Side-chain replacements in a minibinder against a DjlA N-terminal domain protein

The target is a protein from Desulfuromonadales that contains a co-chaperone DjlA N-terminal domain. Its site is a largely helical surface, with adjoining loops, that mixes hydrophobic and charged side chains.

Target sequence: MGIFDKLLGKEAKLTPKSAFALAILSLIAADGQVDEEEFLYLRRLFKGDQSALEQAVKVLRGGASVRDCVPMVAATLDDKQKKVVMANLVDLAMADGHLAGTEKEMLTLYLEAFKMSEADIRPIVDVMATKNNFAAF

The starting binder has 69 residues: MSKFEEFKKEMFEKLANANISSKDASKKAFLDLFLDAILFYVKNPDIDDDDFSSFFRKLREAFRERYLQ

Backbone model:
Amino acid sequence: MGIFDKLLGKEAKLTPKSAFALAILSLIAADGQVDEEEFLYLRRLFKGDQSALEQAVKVLRGGASVRDCVPMVAATLDDKQKKVVMANLVDLAMADGHLAGTEKEMLTLYLEAFKMSEADIRPIVDVMATKNNFAAF
Amino acid sequence: MSKFEEFKKEMFEKLANANISSKDASKKAFLDLFLDAILFYVKNPDIDDDDFSSFFRKLREAFRERYLQ
Repeated sequence: MGIFDKLLGKEAKLTPKSAFALAILSLIAADGQVDEEEFLYLRRLFKGDQSALEQAVKVLRGGASVRDCVPMVAATLDDKQKKVVMANLVDLAMADGHLAGTEKEMLTLYLEAFKMSEADIRPIVDVMATKNNFAAF
Repeated sequence: MSKFEEFKKEMFEKLANANISSKDASKKAFLDLFLDAILFYVKNPDIDDDDFSSFFRKLREAFRERYLQ
């Protein structure tokens, strides 16, 4: 095990797909409440790319705080990928039709790190609020 | 015994031995259980979605009961 391997952080290497997984896991971890819906979401996204999910899990088990994940994700993604990630984070955070609490805090951190505004995600927030308004039935 | 049945047994054993001495310890313990579960679920696509959901729901409820006592 050479100095080169330590400097490159072999266990913490992120790809765009593992950064995507890490963003989702960081949101779930920050809330601390996990239900079966998150499993279906993650399975659908990472079916056939187990390595990406494994890399993200390794980062969290390696002691990175949920807040530490944000800059790691931002450094790995391009602008198009950041928009895709933000849309999925909003979708997960608004499962009950509202955006509040710890999940709102995490989305704010991702917006800042991605150099995006709340206006950039407003259309997504509005669609999720409408889509998840099951009380209308 | 199937691979899924063995995994379920392991998860409940981990739950029984989990450190729940503080709010932070409990949060970390359940996160670790969740991370094991999602990796297993993704790696084993033949598992019925309803069966896995039922399992995790029982695991979560058992964790809540242990934490609240």

All structures and binding outcomes here are computed predictions, and none comes from an experiment.

The binder lays its second helix across target Leu25, Ile28, Phe39, Leu42, Leu53 and Val57, while its third helix meets target Val34, Glu36, Phe39 and Leu40. Each round modifies the best design so far, called the reference, and replacements always name binder residues.

Round 1 tries p.Ile38Met/p.Lys43Thr/p.Asp49Met. Binder Ile38 rests on target Phe39 and Leu42, while Lys43 and Asp49 form salt bridges with target Glu54 and Arg43, respectively. The variant is predicted to engage the target about as strongly as the reference, which stays. Both bridges go, but Met38 extends to target Leu25 and Leu53, and Met49 lies against target Glu36 and Leu40. Added packing may offset the lost charge pairs, or neither may matter much.

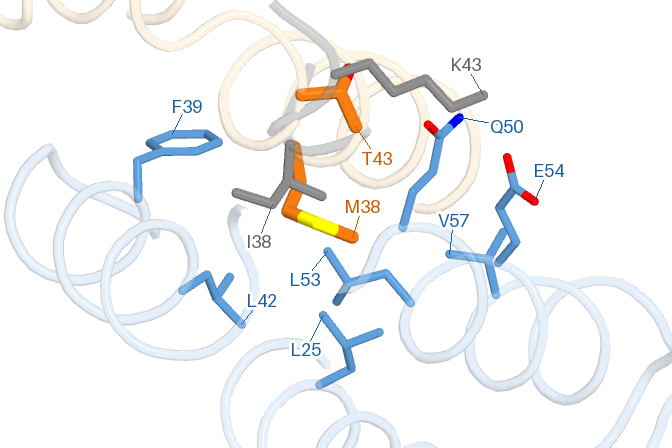
Replacements p.Ile38Met/p.Lys43Thr near target Leu25, Phe39, Leu42, Gln50, Leu53 and Glu54, with old side chains gray, new ones orange and target residues blue. Dashes in these pictures mark polar contacts in a single prediction; the text follows the consensus of the predictions, so the two can differ.

Round 2 makes p.Leu31Val, shortening a side chain that touches target Ala29. The replacement is computed to be binding-neutral and is set aside. Valine still reaches that alanine, so leucine's extra length seems unnecessary.

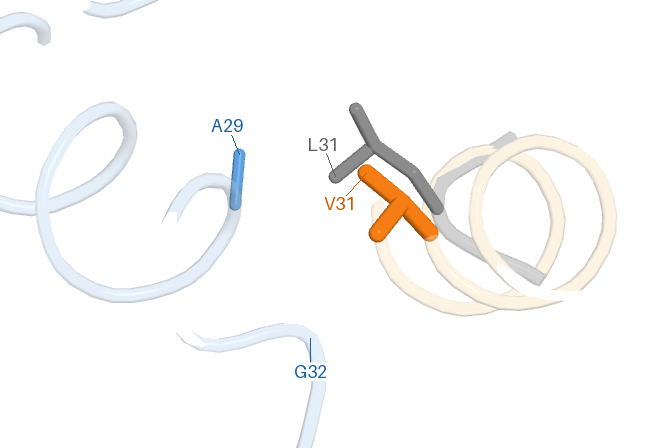
Replacement p.Leu31Val beside target Ala29 and Gly32.

Round 3 brings p.Leu35Tyr, where the leucine sits against target Leu25, Val57, Leu60 and Arg61. The prediction is an improvement, and this becomes the reference. Tyrosine keeps target Val57, Leu60 and Arg61, while binder Phe34 takes up the contact with target Leu25 and binder Lys27 gains a hydrogen bond to the backbone of target Ala29. A broad ring plausibly suits this patch of aliphatic side chains and arginine stem, though the neighboring adjustments may contribute.

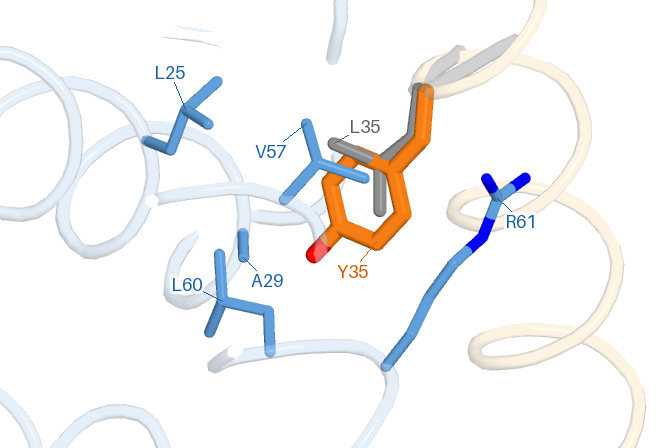
Replacement p.Leu35Tyr among target Leu25, Ala29, Val57, Leu60 and Arg61.

Round 4 tests p.Ile38Ala, trimming the side chain that meets target Phe39 and Leu42. In the model the change seems to do little, and the reference stands. Alanine retains only the phenylalanine contact, suggesting that bulk here is dispensable despite the hydrophobic surroundings.

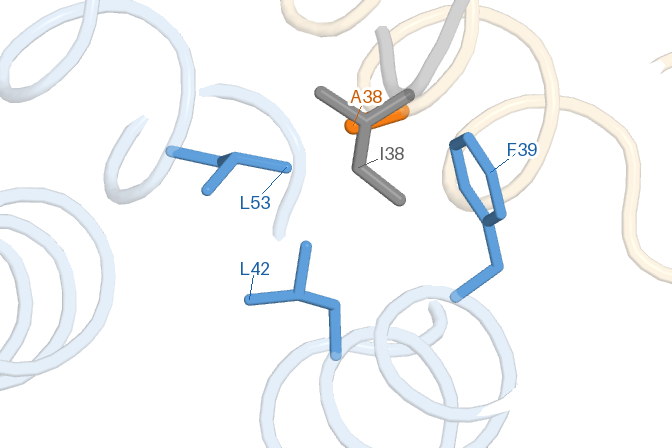
Replacement p.Ile38Ala facing target Phe39, Leu42 and Leu53.

Round 5 introduces p.Phe52Met at another binder position leaning on target Phe39. This variant is expected to bind about as strongly as the reference and is not kept. Methionine preserves the contact, so a long, flexible hydrophobic chain can apparently stand in for the ring.

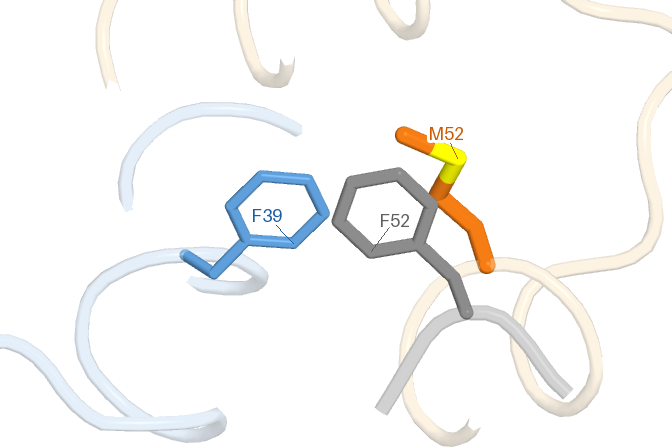
Replacement p.Phe52Met next to target Phe39.

Round 6 makes p.Tyr67Phe near the binder's C-terminus, where the tyrosine has no persistent contact with the target. The replacement is neutral for predicted binding, leaving the reference unchanged. Phenylalanine makes no lasting contact either, which probably explains why the hydroxyl is not missed.

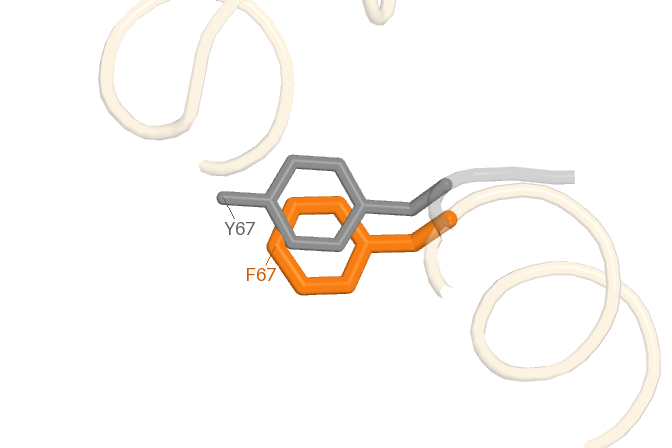
Replacement p.Tyr67Phe, with no target residue near enough to draw.

Round 7 combines p.Phe30Tyr/p.Asp49Gly/p.Phe56Leu. Both binder phenylalanines touch target Val34, Phe56 also meets target Phe39, and Asp49 contacts target Leu40 and pairs with target Arg43. The computed result is a setback, and the set is dropped. Tyr30 only grazes target Gly32 and Val34, Gly49 loses hold of the target, and Leu56 keeps target Phe39 alone. Thinner cover over the target's Val34 loop is a plausible cause, but glycine could also loosen the binder's third helix, and the effects cannot be separated.

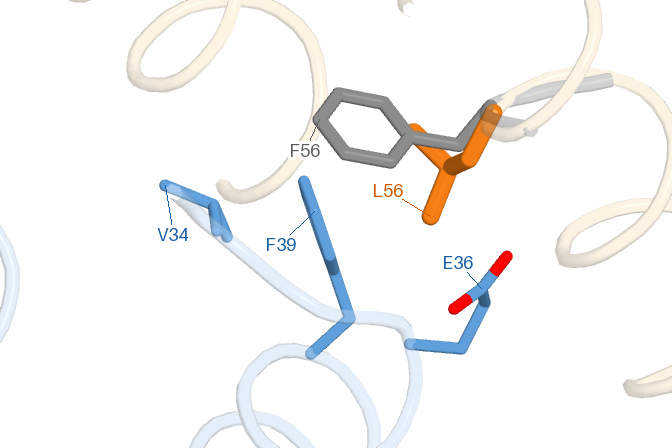
Replacement p.Phe56Leu near target Val34, Glu36 and Phe39.

Round 8 takes p.Asp49Ile alone, again changing the aspartate that meets target Leu40 and Arg43. The change seems to do nothing to modelled binding, so the reference remains. Isoleucine packs against target Glu36 and Leu40, as methionine did. The salt bridge therefore looks expendable, at least when nonpolar contact takes its place.

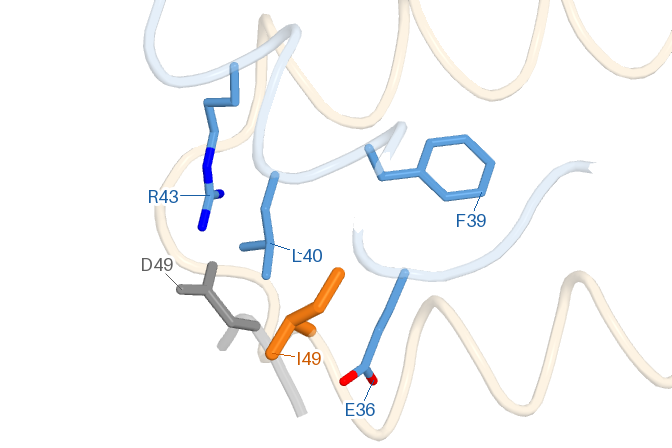
Replacement p.Asp49Ile among target Glu36, Phe39, Leu40 and Arg43.

Round 9 tries p.Phe56Trp/p.Lys58Arg/p.Arg60Lys. Binder Phe56 covers target Val34 and Phe39, Lys58 has no stable partner on the target, and Arg60 hydrogen-bonds to the backbone of target Val34. The variant is predicted to engage the target more strongly than the reference, and all three replacements are carried forward. Trp56 keeps the packing and adds a hydrogen bond to the target Val34 backbone, something its indole NH allows and phenylalanine cannot offer. Lys60 retains its own backbone bond and gains a salt bridge with target Asp35, while Arg58 stays out of contact. A firmer grip on this loop is the likely reason, though no single replacement can claim the credit.

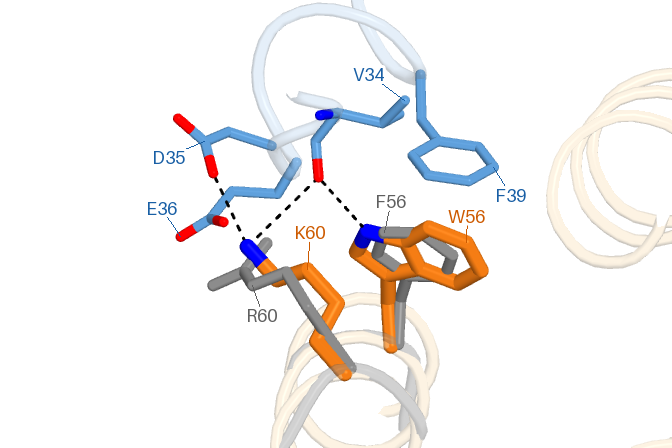
Replacements p.Phe56Trp/p.Arg60Lys beside target Val34, Asp35, Glu36 and Phe39.

Round 10 makes p.Tyr35Gln, exchanging the ring that lies on target Val57, Leu60 and Arg61. This is a predicted loss for binding and is discarded. Glutamine still touches target Val57 and hydrogen-bonds to target Arg61, but lets go of target Leu60. The polar bond apparently cannot repay the lost hydrophobic surface.

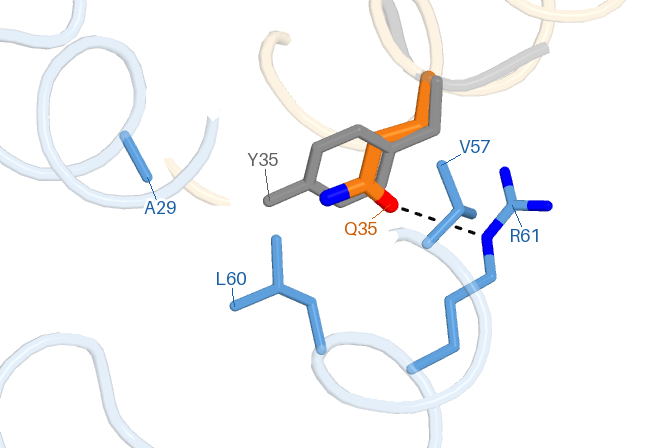
Replacement p.Tyr35Gln near target Ala29, Val57, Leu60 and Arg61.

Round 11 tests p.Lys27Arg, where the lysine donates hydrogen bonds to the backbone of target Ala29 and Ala30. The calculation amounts to a neutral change, and lysine stays. Arginine finds no consistent contact, so those bonds probably contribute little, as is common for exposed groups competing with water.

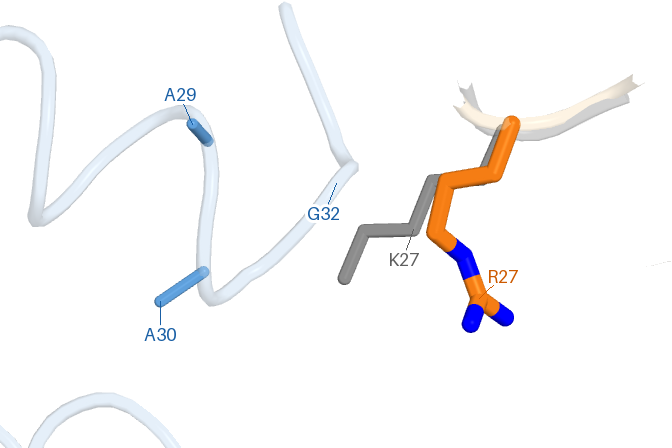
Replacement p.Lys27Arg by target Ala29, Ala30 and Gly32.

Round 12 combines p.Lys27Met/p.Phe34Tyr/p.Asp36Asn. Binder Lys27 makes the backbone bonds just described, Phe34 nestles among target Leu25, Ile28, Val34, Phe39 and Leu42, and Asp36 pairs with target Arg61. The combination seems to hurt predicted binding and is not adopted. Met27 touches target Gly32, Tyr34 loses target Leu42, and Asn36 reduces the salt bridge to a hydrogen bond. Since the lysine's bonds looked dispensable, suspicion falls on a hydroxyl entering a hydrophobic pocket or on the missing charge, though neither is tested alone.

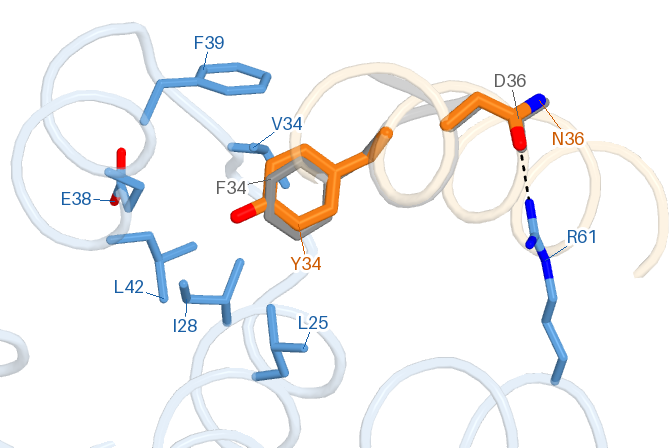
Replacements p.Phe34Tyr/p.Asp36Asn with target Leu25, Ile28, Val34, Phe39, Leu42 and Arg61.

Round 13 introduces p.Ser53Phe, where the small serine touches only target Glu36. The variant is computed to bind more strongly than the reference and takes its place. The ring spans target Glu36, Phe39 and Leu40, probably burying nonpolar surface that serine could not reach.

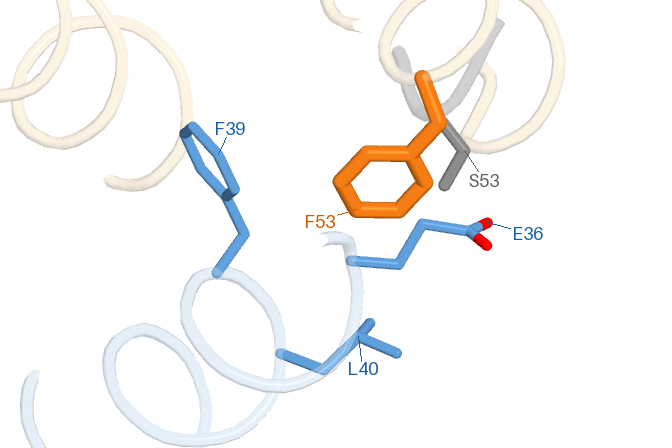
Replacement p.Ser53Phe against target Glu36, Phe39 and Leu40.

Round 14 tries p.Phe52Leu/p.Arg57Met/p.Lys60Arg. Binder Phe52 rests on target Phe39, Arg57 just brushes target Glu36, and Lys60 holds the target's Val34 backbone and Asp35. Together they are a loss for modelled binding, and the reference is retained. Arg60 keeps the lysine's interactions, but Leu52 hardly reaches target Phe39 and Met57 makes no lasting contact. Leucine may lack the reach that methionine had, or removing a positive charge near the acidic target residues may cost something.

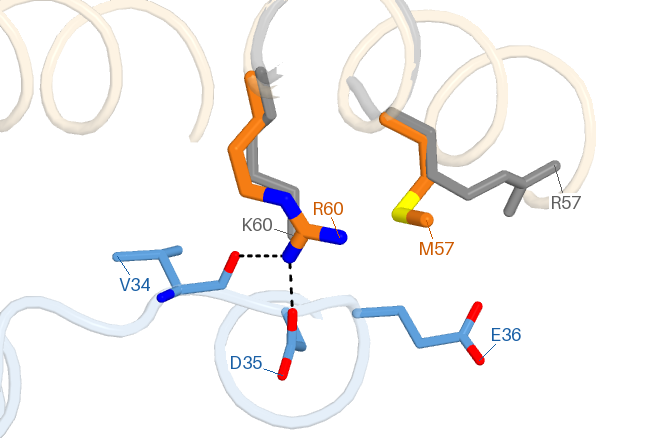
Replacements p.Arg57Met/p.Lys60Arg near target Val34, Asp35 and Glu36.

Round 15 brings p.Tyr35Gln/p.Ala37Trp/p.Asp49Thr. Binder Tyr35 covers target Val57, Leu60 and Arg61, Ala37 touches target Phe39, and Asp49 pairs with target Arg43. The prediction is a large setback, and none is kept. Gln35 again gives up target Leu60, Trp37 finds no partner beyond target Phe39, and Thr49 only skims target Arg43. Binder Lys27 and Phe30 also lose their holds on the target's Ala29, Ala30 and Val34. Glutamine was already unfavorable alone, and the further drop may reflect tryptophan crowding a space suited to alanine, although threonine could share the blame.

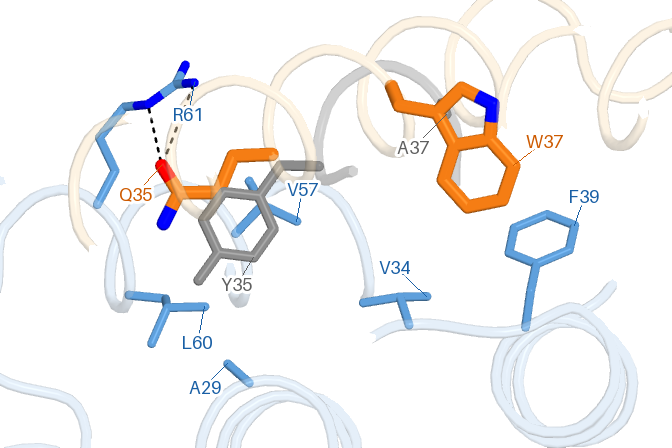
Replacements p.Tyr35Gln/p.Ala37Trp with target Ala29, Val34, Phe39, Val57, Leu60 and Arg61.

Round 16 makes p.Tyr35Trp, enlarging the ring on target Val57, Leu60 and Arg61. The change seems to leave predicted binding about where it was, so tyrosine stays. Tryptophan keeps those contacts and adds target Leu25 and Ala29, but binder Phe34 loses target Leu25. The larger ring may simply redistribute the packing.

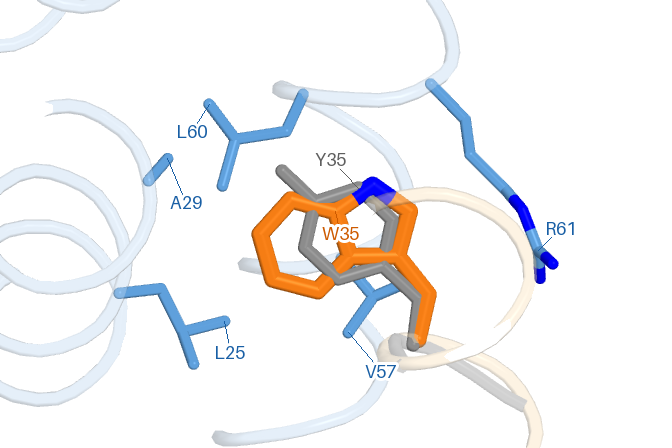
Replacement p.Tyr35Trp among target Leu25, Ala29, Val57, Leu60 and Arg61.

The best design overall is the one from round 13, carrying p.Leu35Tyr/p.Ser53Phe/p.Phe56Trp/p.Lys58Arg/p.Arg60Lys. It is predicted to bind far better than the starting design, with a confidently modelled interface.

Final sequence: MSKFEEFKKEMFEKLANANISSKDASKKAFLDLFYDAILFYVKNPDIDDDDFFSFWRRLKEAFRERYLQ

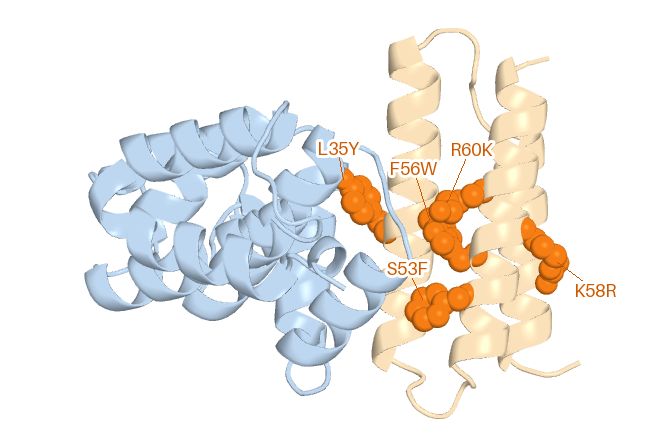
The final complex, with the target pale blue, the binder pale orange and side chains that differ from the start as orange spheres.

For this target, the predictions favor broad hydrophobic cover in two places: an aromatic side chain at binder position 35, tyrosine or tryptophan, over target Val57, Leu60 and Arg61, and phenylalanine at binder position 53 over target Phe39 and Leu40. They also favor binder Trp56 and Lys60 along the target's Val34 and Asp35 loop, on evidence from a combined change. Binder Phe34 and Asp36 are best retained, as are small Ala37 and a far-reaching hydrophobic residue at binder position 52, again judging largely from combinations. Binder Asp32, Leu39, Tyr41 and Val42 also line the interface but remain untested.

Binder positions 27, 31, 38 and 67 accept the individual replacements tried, and position 49 can trade its salt bridge for nonpolar contact. The predictions argue most directly against glutamine at binder position 35 and, more tentatively, against extra bulk at 37, a hydroxyl on the ring at 34, or thinner packing against target Val34 and Phe39 from binder positions 52 and 56.